# Side-chain choices in a minibinder against a bacterial DUF1499 protein

The target was a bacterial DUF1499 domain-containing protein.

Target sequence: MDTRMKITALFLMIALTGCTGKPPENLGVVRGKLSPCPESPNCVSSRSTDETHQIAPLKATLEDVRQALLKMKRVRIITENDTYIHAEFTSAVMRFVDDAEFLYDPDARLVHVRSASRLGRSDFGVNRKHIEAIRASLKTSPPAR

Starting binder sequence: SPVAAAIGLFQALLKASEEDDDFEDMALSYGQAIALQFGRYVGANPGSEEAQRDYREVHARVAQLYKEKIGEFRRRKAAEQQ

The two are predicted to dock like this:
């Protein structure tokens, strides 16, 4: 392994330990809604209509979503109440954190979603993957009572 | 070039992790780290067309390699389930 490879590997190893970031200030519910996505493509939202950020809400109860989250690797529920869940998704190795938020709309019987990365601009589809994994889990599980 | 070096590193990390059951999440994490470094380079060099071109190229190549390797991994896992 030549000197350039050793230096690059060491730099990447050092950078990898600092990828967590800090919780954003726009978490939570404001005027009955989850926050919109920023311009960067590392966010999906059921409130968005543009191709980059749009994602369908979950046709489920909040309890169904909670149970799906509890089955997933490297997912931690941070805040929850009768209508809202905030969960952190932490990546393997690098420990990037994505914040997923879920807001139940009882009139529509839907769970609105927002999932956004703390760092960077590109997520290579990970925030969409988080939500679609939950959606897939809900289709294969018996409905909660 | 810095793009070629970063892609070479990404390929080496993918190769080293390809047999791990957690490969998809590891590969994604590696791609995010590489993209973050080039995003920081763009931020440190505002107005640099070269930095922006390098970022776009790195992003496109990482996304392509990620998609290809995830497809290979999923096909292997499906075959293992018979």
């Amino acid at each position: 392994m030549d000197t350039r490879m050793k230096i690059t590997a060491l730099f990447l190893m050092i950078a990898l330990t600092g990828c967590t970031g800090k919780p954003p200030e726009n978490l939570g519910v404001v005027r009955g809604k989850l926050s919109p996505c920023p311009e960067s493509p590392n966010c999906v939202s059921s409130r968005s209509t543009d191709e980059t950020h749009q994602i369908a809400p979950l046709k489920a109860t909040l309890e169904d979503v909670r149970q799906a989250l509890l089955k997933m690797k490297r997912v931690r529920i941070i805040t929850e109440n009768d209508t809202y869940i905030h969960a952190e998704f932490t990546s393997a190795v690098m420990r990037f954190v994505d914040d997923a938020e879920f807001l139940y709309d009882p009139d529509a019987r839907l769970v609105h979603v927002r999932s956004a990365s703390r760092l960077g601009r590109s997520d290579f589809g990970v925030n969409r993957k988080h939500i679609e994994a939950i959606r897939a889990s809900l289709k294969t599980s018996p409905p909660a009572r | 070039s810095p793009v070629a070096a970063a892609i070479g590193l990404f390929q080496a990390l993918l190769k080293a992790s390809e047999e791990d059951d957690d490969f998809e999440d590891m590969a994604l994490s590696y791609g995010q780290a590489i993209a973050l470094q080039f995003g920081r380079y763009v931020g440190a060099n505002p107005g640099s067309e070269e930095a922006q071109r390098d970022y776009r190229e790195v992003h496109a190549r990482v996304a392509q390699l990620y998609k290809e390797k995830i497809g290979e991994f999923r096909r292997r896992k499906a075959a293992e389930q018979q």

All structures and outcomes below were computed, with each effect judged by the score of a predicted interface, and none was confirmed by experiment.

## Helix 2 and the target segment from Ser91 to Phe96

The first variant put tryptophan in place of the binder's Met26 and phenylalanine in place of Ser29. Met26 had rested against the target's Val93, while Ser29 had touched Met94 and formed hydrogen bonds to Ser91 and the backbone of Ala92 and Met94. The pair was expected to reduce affinity greatly. No reliable binding arrangement emerged, perhaps because the rings crowded a closely fitted site.

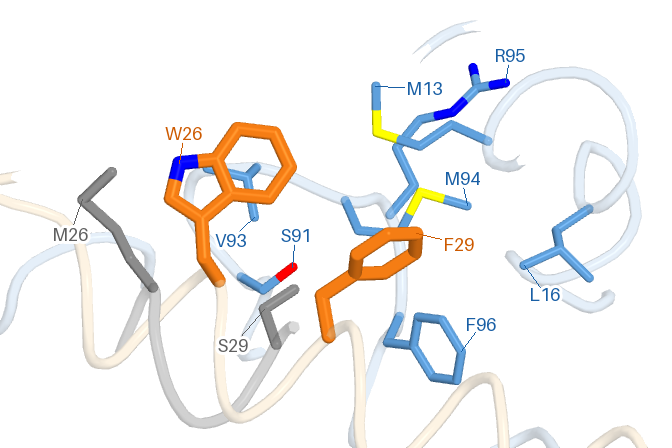
Tryptophan in place of Met26 and phenylalanine in place of Ser29, with old side chains gray, new ones orange, and target residues, including Ser91, Val93 and Met94, blue. These views use one predicted model apiece and draw its polar contacts as dashes; only those that persist from model to model count as bonds in the text.

Alanine in place of Ser29 came with phenylalanine in place of Leu9, a helix 1 residue that had made no consistent target contact. This variant was far inferior by the score, and its position on the target was uncertain. Removal of the serine hydroxyl was a plausible cause, although the edits were not separated.

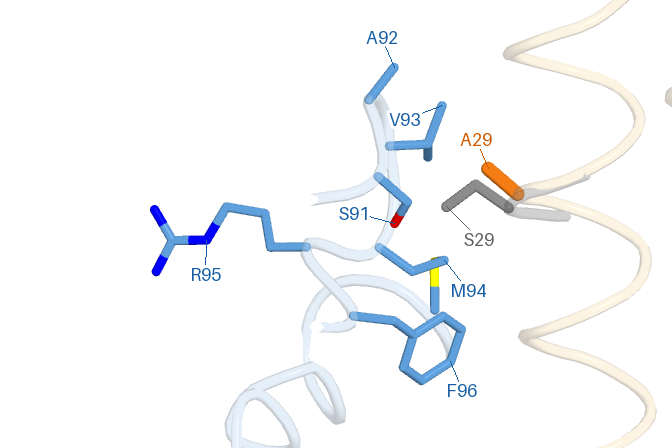
Alanine in place of Ser29, beside target residues Ser91, Ala92 and Met94.

Next came arginine in place of Ala33 and lysine in place of Leu36. The alanine had lain against the target's Met94 and Phe96, and the leucine against Phe96 and Leu119. A large reduction in affinity was expected. The complex could not be modelled with confidence, probably because long, charged side chains suited this nonpolar patch poorly.

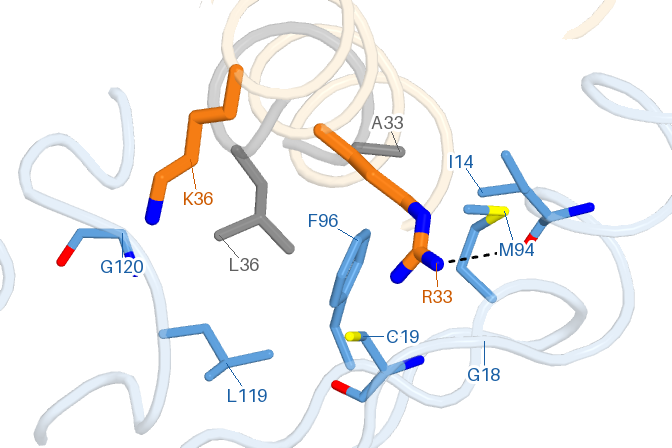
Arginine in place of Ala33 and lysine in place of Leu36, near target residues Met94, Phe96 and Leu119.

Another variant combined isoleucine in place of Leu36 with valine in place of Tyr30, whose ring had covered the target's Val93 and Met94. By the score it was far inferior, and it had no dependable placement. Both new residues branch close to the backbone, which may have disturbed the helix or its packing.

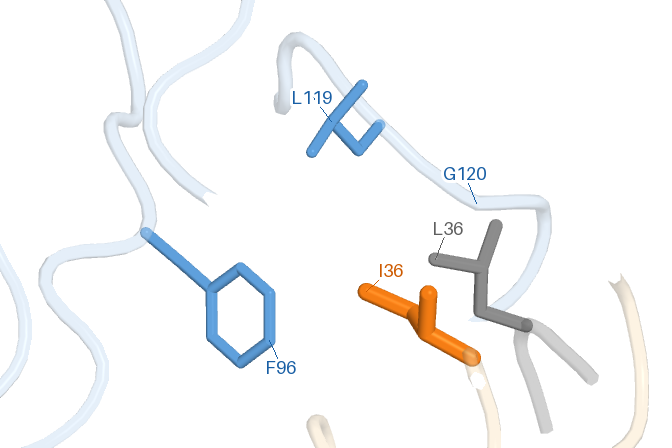
Isoleucine in place of Leu36, with target residues Phe96, Leu119 and Gly120.

## The start of helix 2 and the preceding loop

Tryptophan in place of Asp25 changed a binder residue that had formed salt bridges with the target's Arg74 and Lys129. The edit was expected to reduce affinity. The ring lay against the target's Val126, Lys129 and His130, and binder Gln32 reached target Asp123, but binder Asp22 lost its bridge to target Lys73. Added packing apparently did not repay the lost charge pairing.

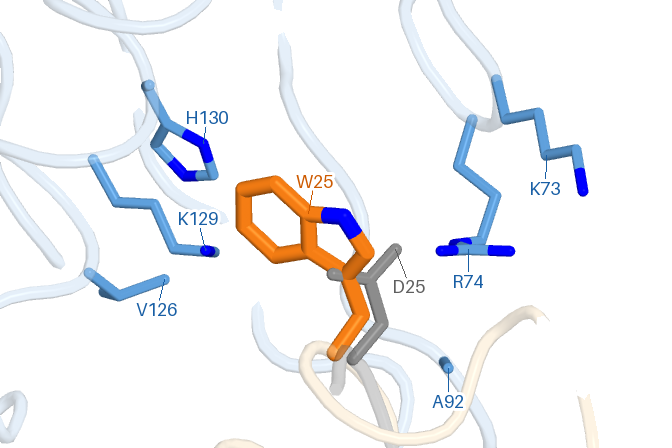
Tryptophan in place of Asp25, among target residues Arg74, Val126, Lys129 and His130.

Leucine in place of Met26, the binder residue resting on target Val93, was tried alone and proved far inferior by the score. Leucine only grazed the target's Ala92 and Val93, and binder Tyr30 lost contact with Val93, although binder His59 gained packing against target Ser122. The flexible, unbranched methionine probably fitted here in a way that hydrophobicity alone could not supply.

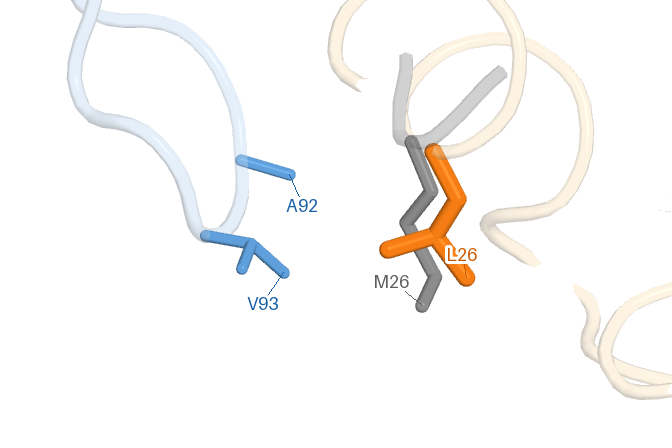
Leucine in place of Met26, next to target residues Ala92 and Val93.

Asparagine in place of Asp22 was paired with tyrosine in place of Ser29. The aspartate had bridged to the target's Lys73 and Arg74, and the serine had bonded to Ser91 and the adjoining backbone. These edits were expected to reduce affinity sharply. No trustworthy arrangement was predicted, and the lost charge, the added bulk or both could have been responsible.

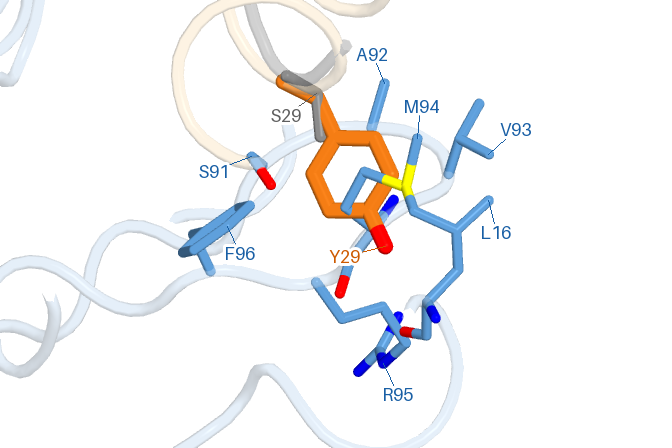
Tyrosine in place of Ser29, overlaid on the earlier design's pose near target residues Ser91, Ala92 and Met94.

With asparagine in place of Ser29 as the only edit, expected affinity was essentially unchanged, and the starting binder remained the best design so far. Asparagine touched the target's Ser91 and Met94 and formed hydrogen bonds to Ser91 and the backbone of Val93 and Met94. A compact polar residue thus seemed able to do the serine's job.

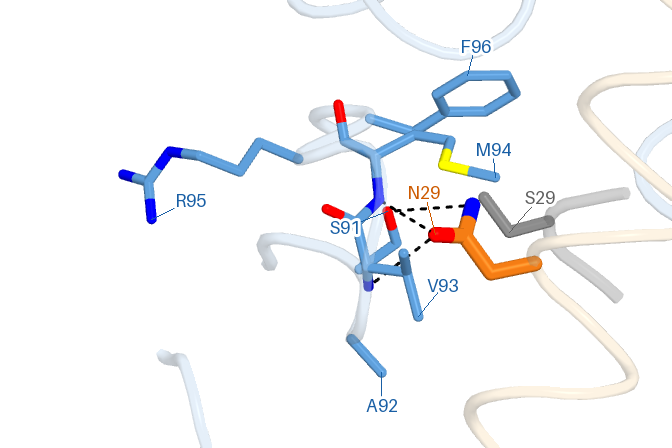
Asparagine in place of Ser29, beside target residues Ser91, Val93 and Met94.

## Around the target's Phe124 loop

On binder helix 3, aspartate was put in place of Tyr66, which had only brushed the target's Phe124 and Lys129. The variant was far inferior by the score and could not be placed reliably. Such light contacts hardly explained the loss, though a carboxylate may have been unfavorable beside the phenylalanine ring or within the binder's own fold.

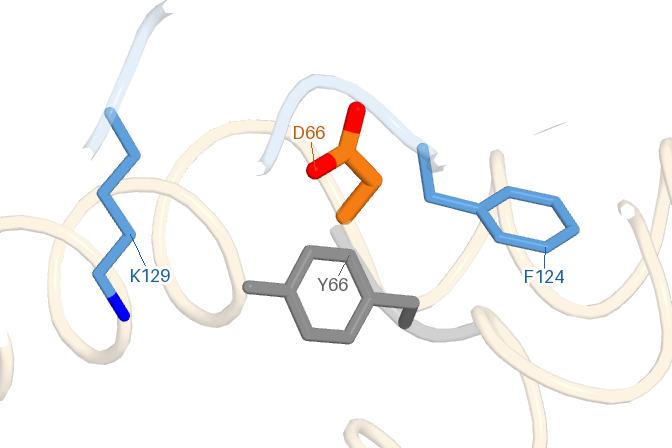
Aspartate in place of Tyr66, overlaid on the earlier design's pose with target residues Phe124 and Lys129.

The next variant carried isoleucine in place of Leu28 and glutamate in place of Gly39. The leucine had contacted the target's Phe124 and Val126, whereas the glycine had no regular partner. The pair was expected to enhance affinity greatly, and both edits were carried forward in the best design so far. Ile28 kept only the Val126 contact. Glu39 lay along the target's Gly120 and Arg121 and formed hydrogen bonds to the backbone of Arg121 and Ser122, while binder Gln32 gained contact with target Asp123. A carboxylate can accept hydrogen bonds from exposed backbone amides, so anchoring this loop was a likely contribution, but neither edit was tested alone.

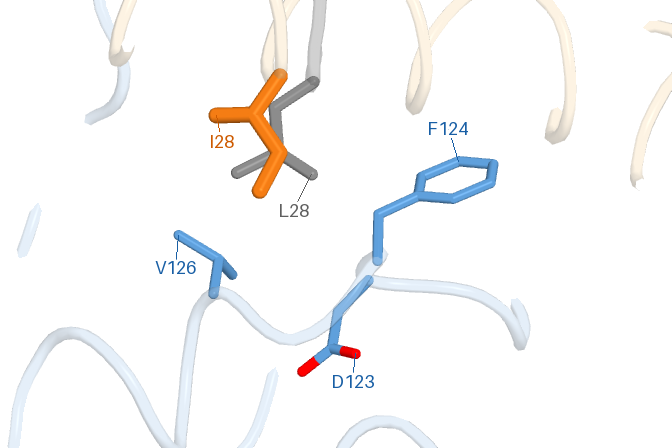
Isoleucine in place of Leu28, near target residues Asp123, Phe124 and Val126.

Leucine in place of Tyr66 revisited the light contact with the target's Phe124 and Lys129. Superior by the score, this variant became the best design so far. Leu66 settled against Phe124, binder Glu24 reached target Lys129, and binder Glu39 added a hydrogen bond to target Ser122. Taken with the aspartate result, this suggested that position 66 favored a nonpolar side chain shaped to meet the ring.

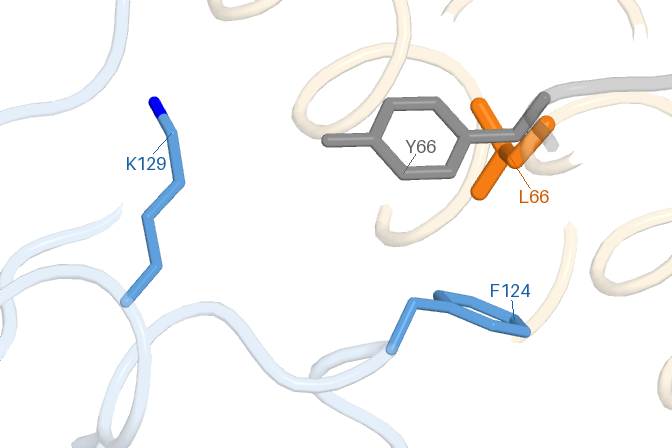
Leucine in place of Tyr66, with target residues Phe124 and Lys129.

## The target's Arg74 and Ser91 region

Glutamate in place of Asp22 lengthened the binder side chain that had paired with the target's Lys73 and Arg74. The score hardly moved, and the edit was not kept. Glu22 bridged only to Arg74. Binder Ser29 lost its hydrogen bonds to target Ser91 and the Met94 backbone, and binder Glu39 lost one to target Ser122. Keeping an acid near Arg74 may have sufficed.

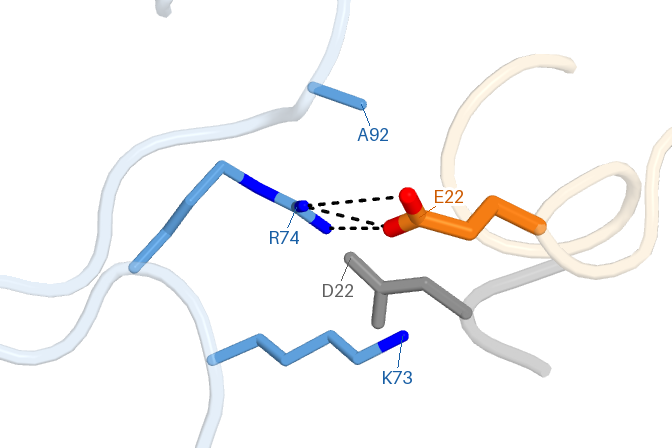
Glutamate in place of Asp22, near target residues Lys73 and Arg74.

Tryptophan in place of Ser29 was then combined with phenylalanine in place of Leu9. In the best design so far, the leucine touched the target's Phe11, and the serine retained its bonds around Ser91. Affinity was expected to be much reduced. Trp29 pressed against the target's Thr90, Ser91 and Met94 without hydrogen bonding, and Phe9 had no lasting contact. Binder Tyr30 and Ala33 parted from target Val93 and Phe96, respectively, while binder Arg40 bonded to the backbone of target Thr17. The large ring may have displaced helix 2, though Phe9 could have contributed.

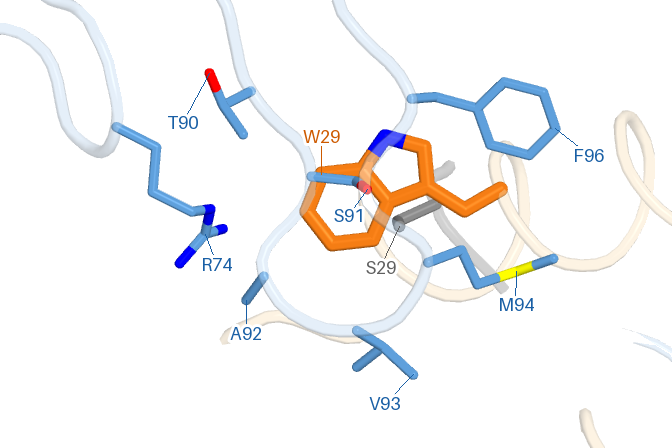
Tryptophan in place of Ser29, beside target residues Thr90, Ser91 and Met94.

Phenylalanine in place of Tyr30 accompanied isoleucine in place of Val62. The tyrosine had covered the target's Val93 and Met94, and the valine had touched Phe124. The variant was about level by the score and was not adopted. Phe30 retained Met94 and Ile62 retained Phe124, so similar nonpolar packing seemed adequate. Binder Ser29 lost its hydrogen bonds to the target, a caution against treating those bonds as indispensable.

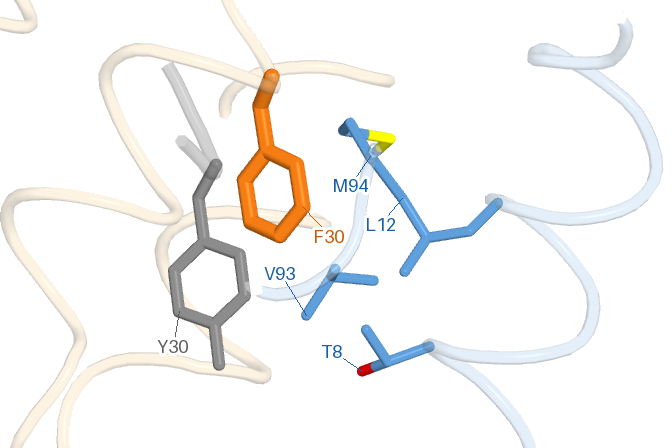
Phenylalanine in place of Tyr30, with target residues Val93 and Met94.

## Helices 2 and 3 near the target's Ser122 and Phe124

Glutamine in place of Tyr55 altered a binder residue that had formed a hydrogen bond to the target's Ser122. No appreciable change in affinity was expected, and tyrosine stayed. Glutamine scarcely reached Ser122, which suggested that this bond contributed little.

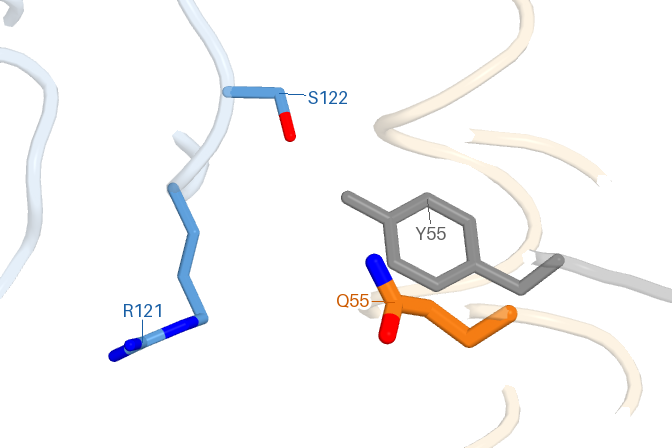
Glutamine in place of Tyr55, near target residues Arg121 and Ser122.

Tryptophan was next put in place of Gly31, which had made only glancing contact with the target's Phe124. The result was far inferior by the score. Trp31 met the target's Ser122, Asp123 and Phe124, but binder Glu24 and Ile28 lost their packing against target Lys129 and Val126, and binder Ser29 lost its bond to target Ser91. Glycine had probably left room for the loop to approach the helix.

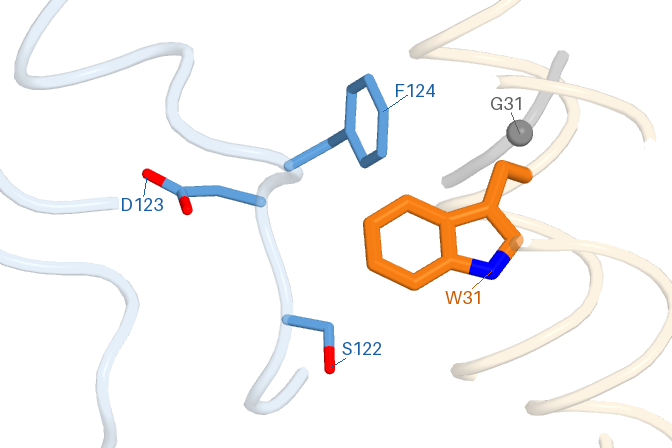
Tryptophan in place of Gly31, beside target residues Ser122, Asp123 and Phe124.

Glutamate in place of Arg40 reversed the charge at a binder position with no persistent target contact. Expected affinity stayed about the same, and the edit was left out. Glutamate likewise found no partner, which presumably explained the tolerance.

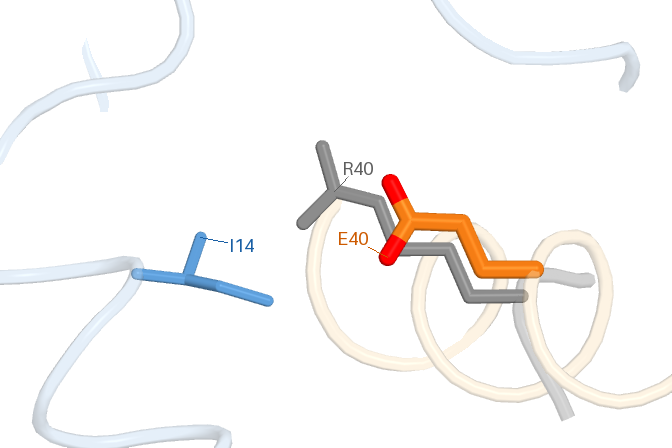
Glutamate in place of Arg40, shown with target residue Ile14.

Arginine in place of Ala63 enlarged a binder residue that had rested on the target's Phe124. This variant was comparable by the score and was not retained. Arg63 still touched Phe124, perhaps through the nonpolar part of its side chain, and binder Ile28 gained contact with target Lys129.

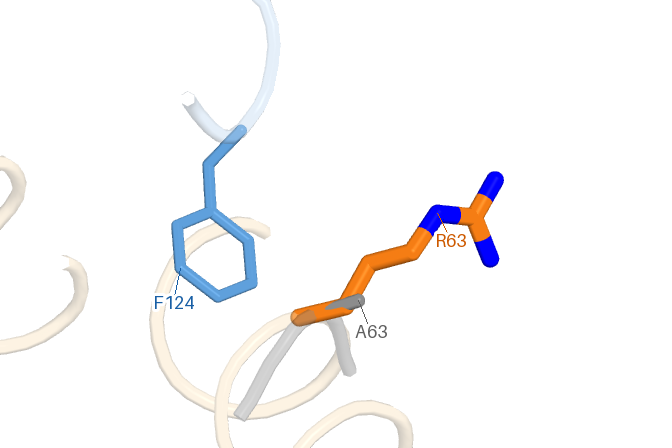
Arginine in place of Ala63, next to target residue Phe124.

## The interface as a whole

The best design overall carried isoleucine in place of Leu28, glutamate in place of Gly39 and leucine in place of Tyr66. It was far superior to the start by the score, and its interface was predicted with confidence.

Final binder sequence: SPVAAAIGLFQALLKASEEDDDFEDMAISYGQAIALQFERYVGANPGSEEAQRDYREVHARVAQLLKEKIGEFRRRKAAEQQ

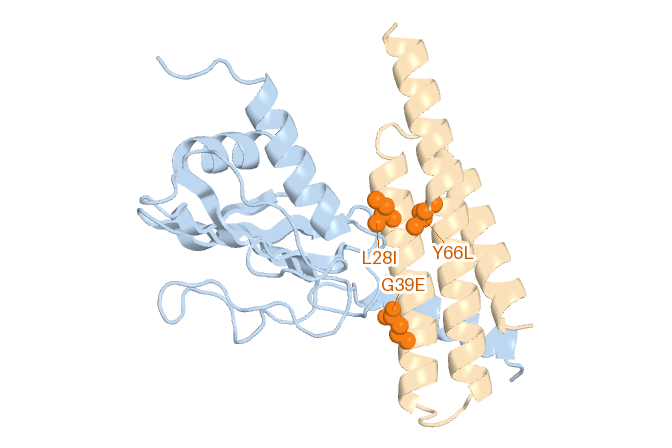
The final complex, with the target pale blue, the binder pale orange and the side chains that differ from the start as orange spheres.

The predictions favored a binder whose helix 2 fitted closely against the target's Val93, Met94 and Phe96. That meant methionine at position 26, a compact polar serine or asparagine at 29, an aromatic ring at 30, and nonpolar Ala33 and Leu36, although the evidence at 30, 33 and 36 came only from paired edits. Acidic residues at binder positions 22, 24 and 25 complemented the target's Lys73, Arg74 and Lys129, while binder Leu9, Leu13 and Ile34 covered target Phe11.

At the target loop from Gly120 to Phe124, the predictions favored glutamate at binder position 39, bonded to the backbone, in combination with isoleucine at 28. They also favored open space at 31 and leucine at 66, which joined binder Ala35, His59, Val62 and Ala63 around target Phe124. Positions 40, 55 and 63 tolerated the edits tried without benefit. The predictions disfavored leucine at 26, tryptophan at 25 or 31, aspartate at 66, and variants carrying alanine or large rings at 29 or positive charges at both 33 and 36.